Q: What surface does the minibinder cover on this bacterial SMI1/KNR4 family (SUKH-1) protein?

The target is MNTFEKIKSGIPKTVSIPAGLEKLCHWTDTHGYPISGCFELSADDGETITSWMGFDKVSDRFGVFGNGPDGSLYAFWINDNADQKIVHLGSEGEELYILAEDFTDFLRLLAIGYDEIGFSDMDMTLEEWNDILDVEKDYGANPEFREWVISEFEVSIPERGHEIADMNDRSFAEWIENQLEKYTSAAD

The starting binder is MFFRSFKEIVEEIFKSEFLQERYDKAKEIVDKNPGNLSEEDKEKLRELLEELENYLKDTYGFTPSQIQYFFILLQRELPDFKELFKEIYKELD

A model of the two together, with the target as the first chain:
């Protein structure tokens, strides 16, 4: 199975699969890694969201399509208003963010080139953030990927992630907290 | 279920003989002719980097992004490696 077919097989039917995800998968199959930063495409193996949540009651609200190097997840998420967004789920239950309202904007965010989106300061440009990291090789930026996003989707790439993601929006984090309260008991 | 986090594995590798040996070999090469390495020595540096990448992949199952992030953490957490990587990347294009 190619990358897209693997990812698609793990996404529940309730989640709409944007054409941009298929295009990203094909681009990655052609060009290999890295894509941008430490982002990787990955599929839900049938237990990924269930293991993260600790229950399966809301698994049909999520479509996993990627991960960071520490096991954090990138997923489509359907909110209570039936809006589908792109979210980050931190591997230890933190960094619960809405990253983008649609997949084209997620690709724009990804193309900035932060080393790890969920742990980067999105108020900074990539250059400012890399100055904080102070490493000799820029492992985040991929000019080929950036140019592909611009031309394929006819968009620009912002200098700062906060133009796309509002890291102060806690609505996804609060939704997660409510699901945990609703579907888990006190530890036995 | 027994498992180790990515961070715990990275800390184990930071203390390993394998990493220290690669550091020592790379430093010897860089220090021989700083800023003026031969193509043979540049190829040896590339081989050492590849050996480290293969070690991460083969021994710990690291994905490409985990390998990339490991190199970021290596430079951030270990000042000697940060200085060594400065010289290596200056020599390699």
């Amino acid at each position: 199975m190619n990358t897209f077919e693997k990812i698609k097989s793990g996404i529940p039917k309730t989640v709409s699969i944007p054409a941009g995800l298929e295009k990203l998968c094909h681009w990655t199959d052609t060009h290999g890694y890295p894509i941008s930063g430490c982002f990787e495409l990955s599929a839900d193996d049938g237990e990924t969201i269930t293991s993260w949540m600790g229950f399966d009651k809301v698994s049909d609200r999520f479509g996993v399509f990627g991960n960071g190097p520490d096991g954090s997840l990138y997923a489509f998420w359907i909110n209570d208003n039936a809006d589908q967004k792109i979210v980050h789920l931190g591997s230890e239950g933190e960094e619960l963010y809405i990253l983008a309202e649609d997949f084209t904007d997620f690709l724009r965010l990804l193309a900035i080139g932060y080393d790890e989106i969920g742990f980067s300061d999105m108020d900074m440009t990539l250059e400012e953030w890399n100055d904080i990291l102070d490493v000799e090789k820029d492992y985040g930026a991929n000019p080929e990927f950036r140019e592909w996003v611009i031309s394929e989707f006819e968009v620009s790439i912002p200098e700062r992630g906060h133009e796309i993601a509002d890291m102060n929006d806690r609505s996804f984090a609060e939704w997660i907290e409510n699901q945990l309260e609703k579907y888990t008991s006190a530890a036995d | 279920m027994f498992f180790r986090s990515f961070k715990e594995i990275v800390e184990e590798i930071f203390k390993s003989e394998f990493l220290q040996e690669r550091y020592d070999k790379a430093k010897e090469i860089v220090d021989k002719n700083p800023g003026n390495l031969s193509e043979e020595d540049k190829e040896k540096l590339r081989e050492l980097l590849e050996e480290l990448e293969n070690y991460l992949k083969d021994t710990y199952g690291f994905t490409p992004s985990q390998i990339q992030y490991f190199f970021i953490l290596l430079q951030r957490e270990l000042p000697d490696f940060k200085e060594l990587f400065k010289e290596i990347y200056k020599e390699l294009d």

A: It covers mostly loops, where acidic target residues such as E40, D134 and E136 mix with Y33, C38, P69 and Y139. The binder's fourth and fifth helices supply most contacts. Every structure and outcome here is a model's prediction, with no binding measurements behind it.

Q: Binder S65, in helix 4, packs against target C38 and E40 and hydrogen bonds to E40 and the backbone of C38 and F39. What does S65G do?

A: It outperforms the start in silico and becomes the working design. Glycine keeps only the backbone hydrogen bond to E40, while binder I72 gains contact with target D115. Removing the side chain may let the helix settle closer.

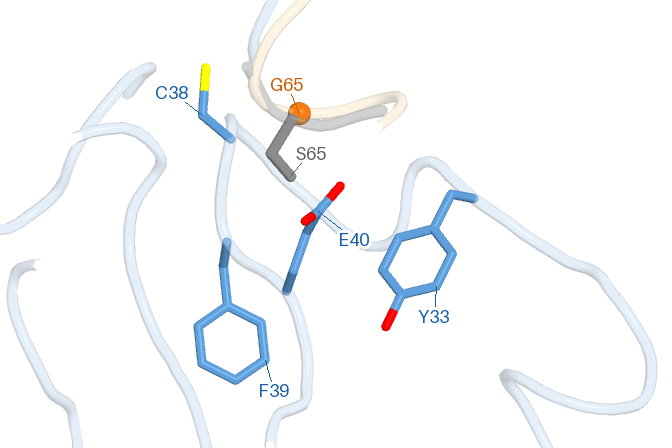
S65G beside target Y33, C38, F39 and E40, with the old side chain gray, the new orange and target residues blue. The close-ups each come from a single predicted structure, whose polar contacts are dashed; the text follows the consensus of the predictions, so the two can differ.

Q: Binder F85, in helix 5, only grazes target E136 and Y139. How does F85L fare?

A: The variant underperforms the working design in silico. Leucine makes no lasting target contact. So little is lost at the interface that the ring may matter more for the binder's own packing.

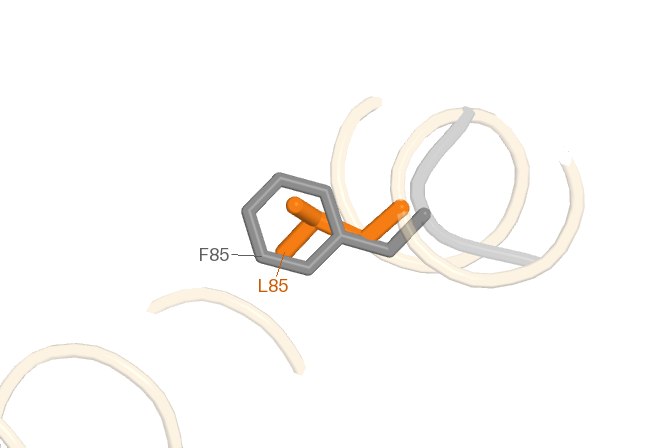
F85L, with no target residue near enough to draw.

Q: What about F71G, in helix 4, where the binder's ring rests on target Y139?

A: In silico it underperforms by a wide margin. Glycine hardly reaches Y139, and although binder Q68 gains a backbone hydrogen bond to that tyrosine, binder Q75 loses its bond to target E136. Lost aromatic packing and a more flexible helix could both contribute.

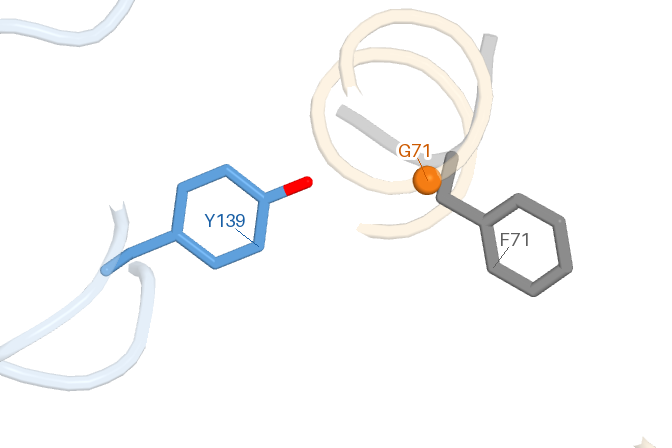
F71G beside target Y139.

Q: Binder Q68, also in helix 4, packs on target C38 and Y139 and hydrogen bonds to the backbone of G37 and Y139. And Q68K?

A: This one underperforms in silico. Lysine retains those contacts and adds packing on target P34 and G37, so the contacts don't explain the decline. Its length or charge may be awkward in a spot where it finds no acidic partner.

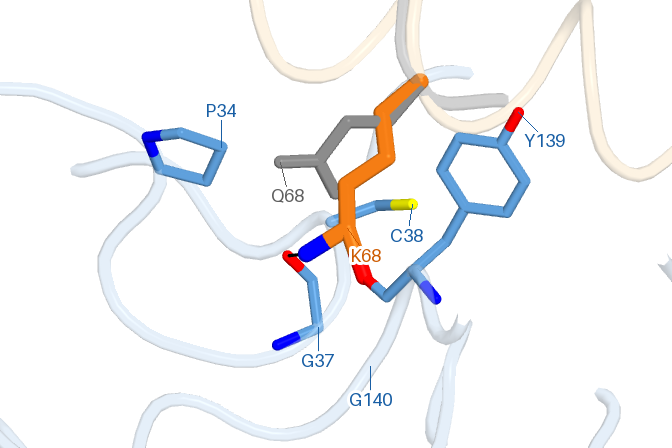
Q68K among target P34, G37, C38 and Y139.

Q: In helix 5, binder K82 lies against target D134 and forms a salt bridge with it. What happens with K82N?

A: It heavily underperforms in silico, and no reliable binding pose emerges. Asparagine is shorter and neutral, so losing the charge pair is the likely cause.

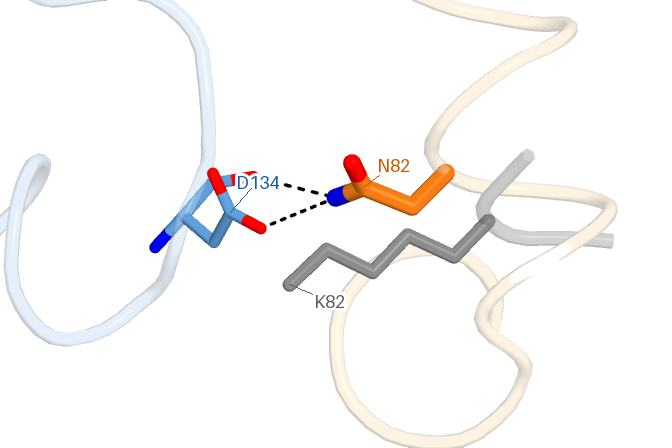
K82N beside target D134.

Q: A turn further along, binder K86 packs against target E136. What comes of K86E?

A: The variant badly underperforms in silico, leaving the binder's placement uncertain. Glutamate would put negative charge near target D134 and E136, which probably repel it.

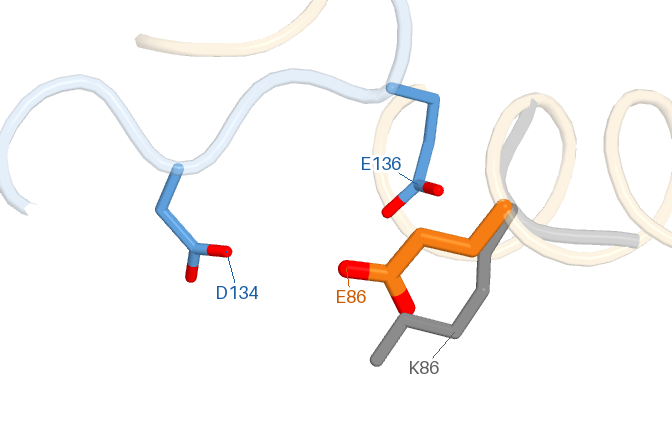
K86E, overlaid on the earlier pose, near target D134 and E136.

Q: Binder T63, in the loop before helix 4, hydrogen bonds to target E40. How about T63L?

A: By a large margin, it underperforms in silico. The model cannot dock it with confidence. Leucine has no hydroxyl to offer E40, and may also remove a polar cap from the start of the helix.

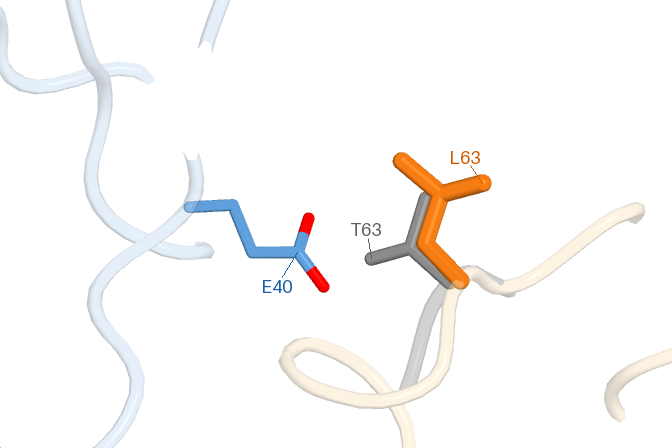
T63L, overlaid on the earlier pose, beside target E40.

Q: Binder G65 holds target E40 through its backbone. What does G65F give?

A: A variant that severely underperforms in silico and has no dependable pose. With glycine favored over both serine and phenylalanine, there seems to be very little room here.

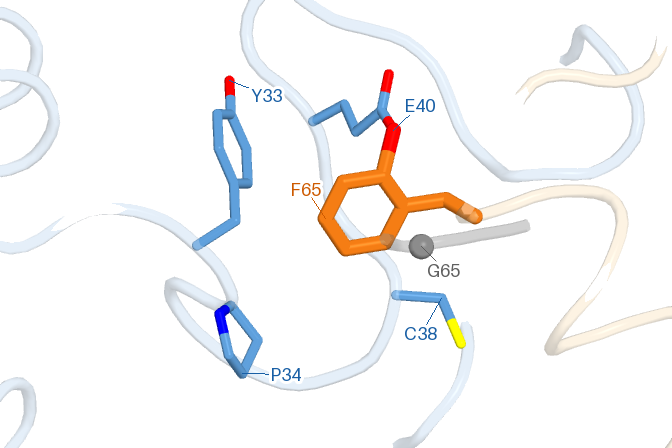
G65F near target Y33, P34, C38 and E40.

Q: Returning to binder K86 and its contact with target E136, what about K86S?

A: Serine greatly underperforms in silico, without a convincing pose. Since a neutral residue also fares poorly, repulsion cannot be the whole story at this position. Lysine's reach and positive charge probably help in themselves.

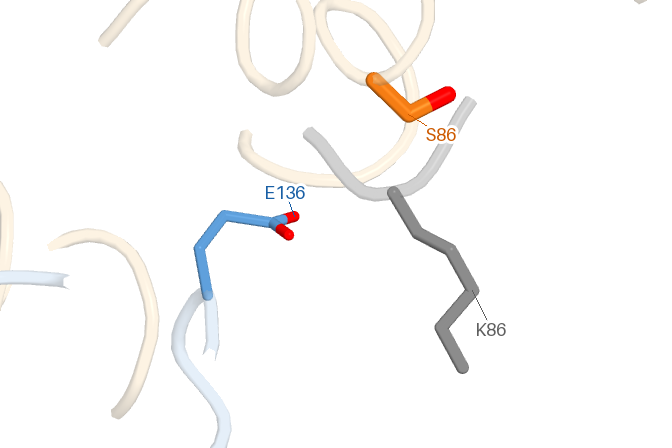
K86S beside target E136.

Q: F85Y adds a hydroxyl to the binder ring that brushes target E136 and Y139. How does it compare?

A: In silico it underperforms sharply, and the binding mode is unresolved. The faint original contacts don't account for that. Taken with leucine, it suggests a snug site needing phenylalanine's shape and nonpolar tip.

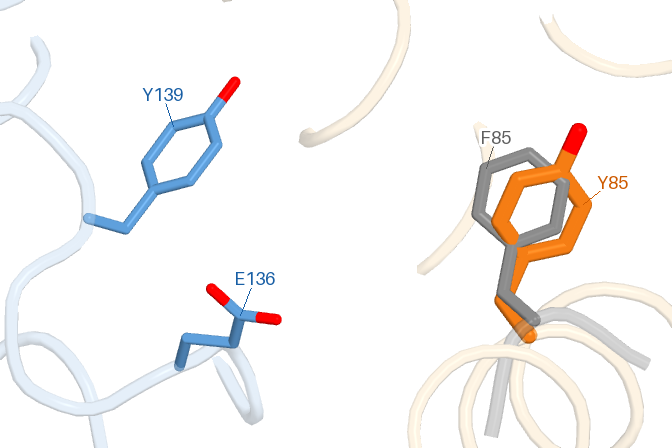
F85Y near target E136 and Y139.

Q: Binder Q68 still contacts target G37, C38 and Y139. What does Q68D change?

A: It outperforms the working design by a wide margin in silico and takes its place. Aspartate gives up the bonds to the target backbone and the C38 contact, but hydrogen bonds to target Y33 and packs on both Y33 and Y139. A short hydrogen bond acceptor seems to fit between these tyrosines better than glutamine or lysine, despite the target's overall acidity.

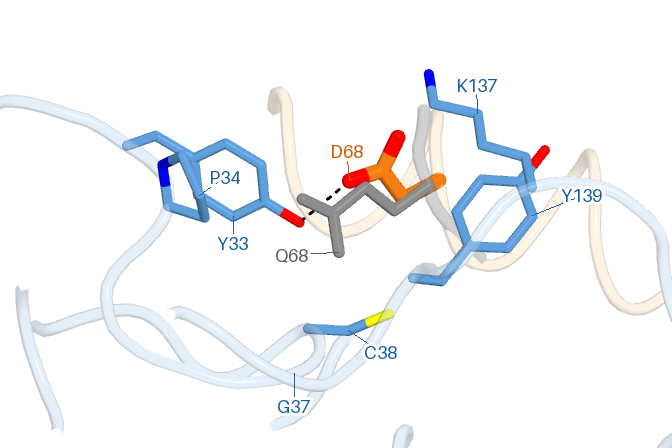
Q68D among target Y33, C38, K137 and Y139.

Q: Next door in helix 4, binder Y69 packs on target C38 and P69. What is the effect of Y69F?

A: The variant outperforms in silico, so the working design now carries S65G+Q68D+Y69F. Phenylalanine keeps both contacts and adds target F119. Binder F6, I72 and Q75 gain packing on target P69, F119 and E136, respectively. Meanwhile binder Q66 loses its hydrogen bond to target P69, and binder F71 and R76 stop packing on target Y139 and L133. Shedding the hydroxyl probably lets the ring sit better in this hydrophobic patch.

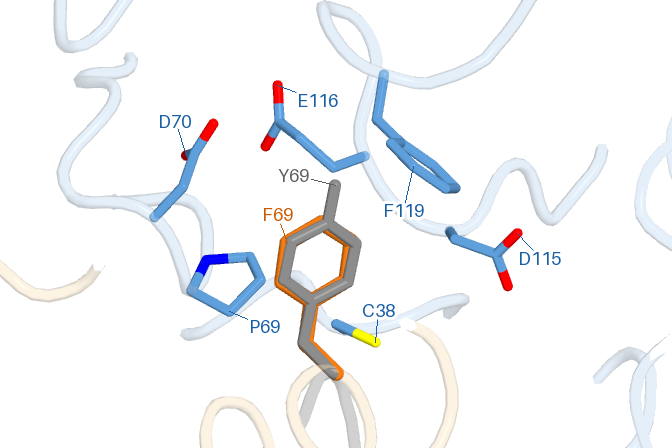
Y69F among target C38, P69, D115 and F119.

Q: Binder I72, in helix 4, touches target D115, F119, L133, V135 and Y139. How does I72Q do?

A: It underperforms substantially in silico. Glutamine retains only D115 and Y139. Binder R76 trades target F119 for L133 and a salt bridge with D115, while binder K86 exchanges its salt bridge with target D134 for packing on E136. A polar amide is probably a poor filling for this largely nonpolar hollow.

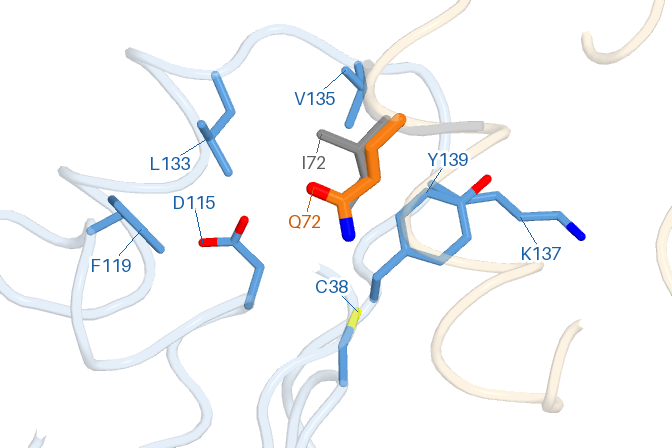
I72Q among target D115, F119, L133, V135 and Y139.

Q: Near the start of helix 4, binder Q66 rests against target P69. What follows from Q66M?

A: In silico, it falls far behind, underperforming the working design. The binder adopts another pose, with methionine against target T14, D60 and R61. The added hydrophobic surface may favor a competing placement, though the contacts don't establish why.

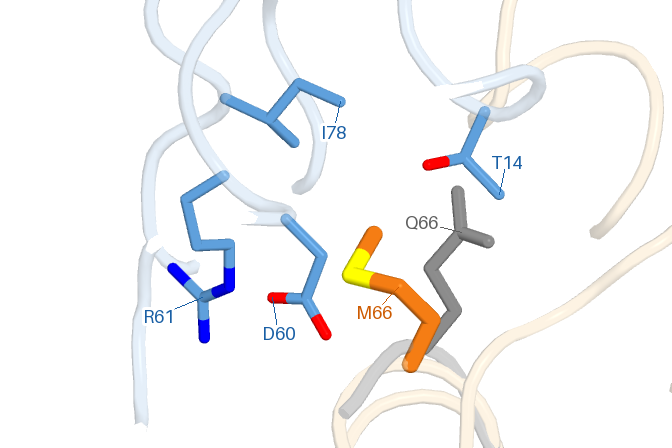
Q66M near target T14, D60 and R61.

Q: Binder K82 now grips target D134 through packing, a salt bridge and a hydrogen bond to its backbone. And K82E?

A: It strongly underperforms in silico, yielding no trustworthy pose. Like asparagine, glutamate cannot form the salt bridge, and it would probably repel D134 as well.

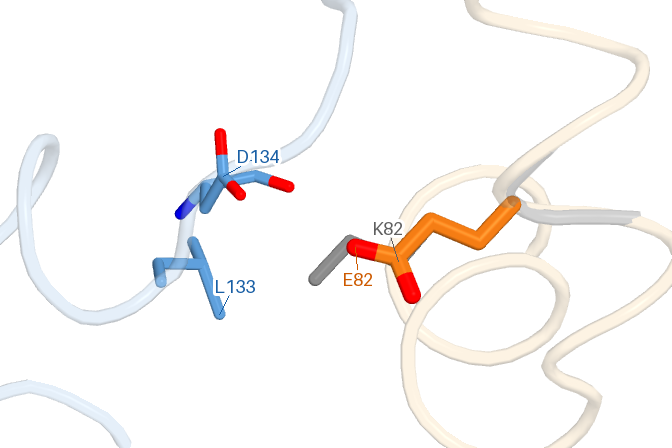
K82E, overlaid on the earlier pose, beside target L133 and D134.

Q: Binder Q75, in helix 4, packs on target V135 and E136 and hydrogen bonds to the E136 backbone. What does Q75D do?

A: The variant underperforms by a long way in silico. The pose shifts and aspartate has no stable target contact. Binder F6 loses target P69, and binder I72 loses target F119 and V135. Aspartate is probably too short, lacks glutamine's hydrogen bond donor and brings negative charge to an acidic loop.

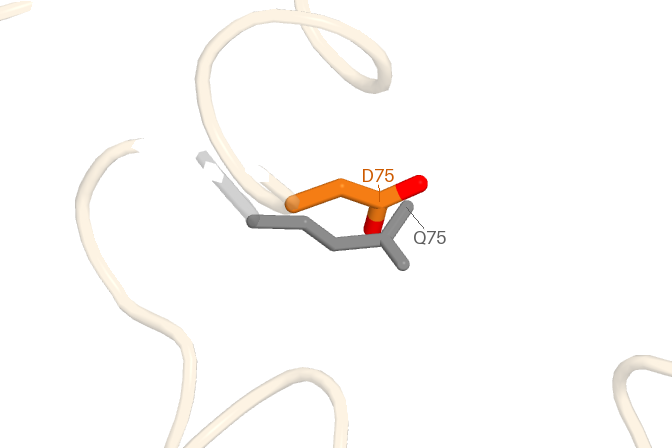
Q75D, with no target residue near enough to draw.

Q: Which design comes out best overall?

A: S65G+Q68D+Y69F, which far outperforms the start in silico and has a confidently predicted interface. Its sequence is MFFRSFKEIVEEIFKSEFLQERYDKAKEIVDKNPGNLSEEDKEKLRELLEELENYLKDTYGFTPGQIDFFFILLQRELPDFKELFKEIYKELD

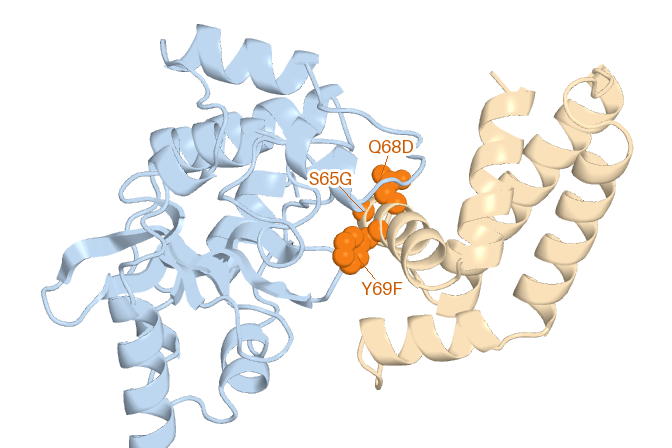
The final complex, with the target pale blue, the binder pale orange and the changed positions as orange spheres.

Q: What does this target want from a binder?

A: The predictions favor a closely fitting helix 4 with a hydrophobic center. Binder F69 covers target C38, P69 and F119, and binder I72 fills the hollow around target F119, L133, V135 and Y139. Binder position 65 does best without a side chain, and position 68 with a short acceptor for target Y33.

Around that center, they favor polar partners: binder T63 for target E40, Q66 beside target P69, Q75 for the target's E136 backbone, and long, positive K82 and K86 for target D134. Binder F71 and F85 appear worth keeping despite little direct contact in the final model.

They disfavor bulk at binder position 65, lysine at 68, polar groups at 69, 72 and 85, and hydrophobic replacements at 63 and 66. Negative charge is a matter of place: it is favored between the target's tyrosines, but disfavored at binder positions 75, 82 and 86, facing the acidic loop.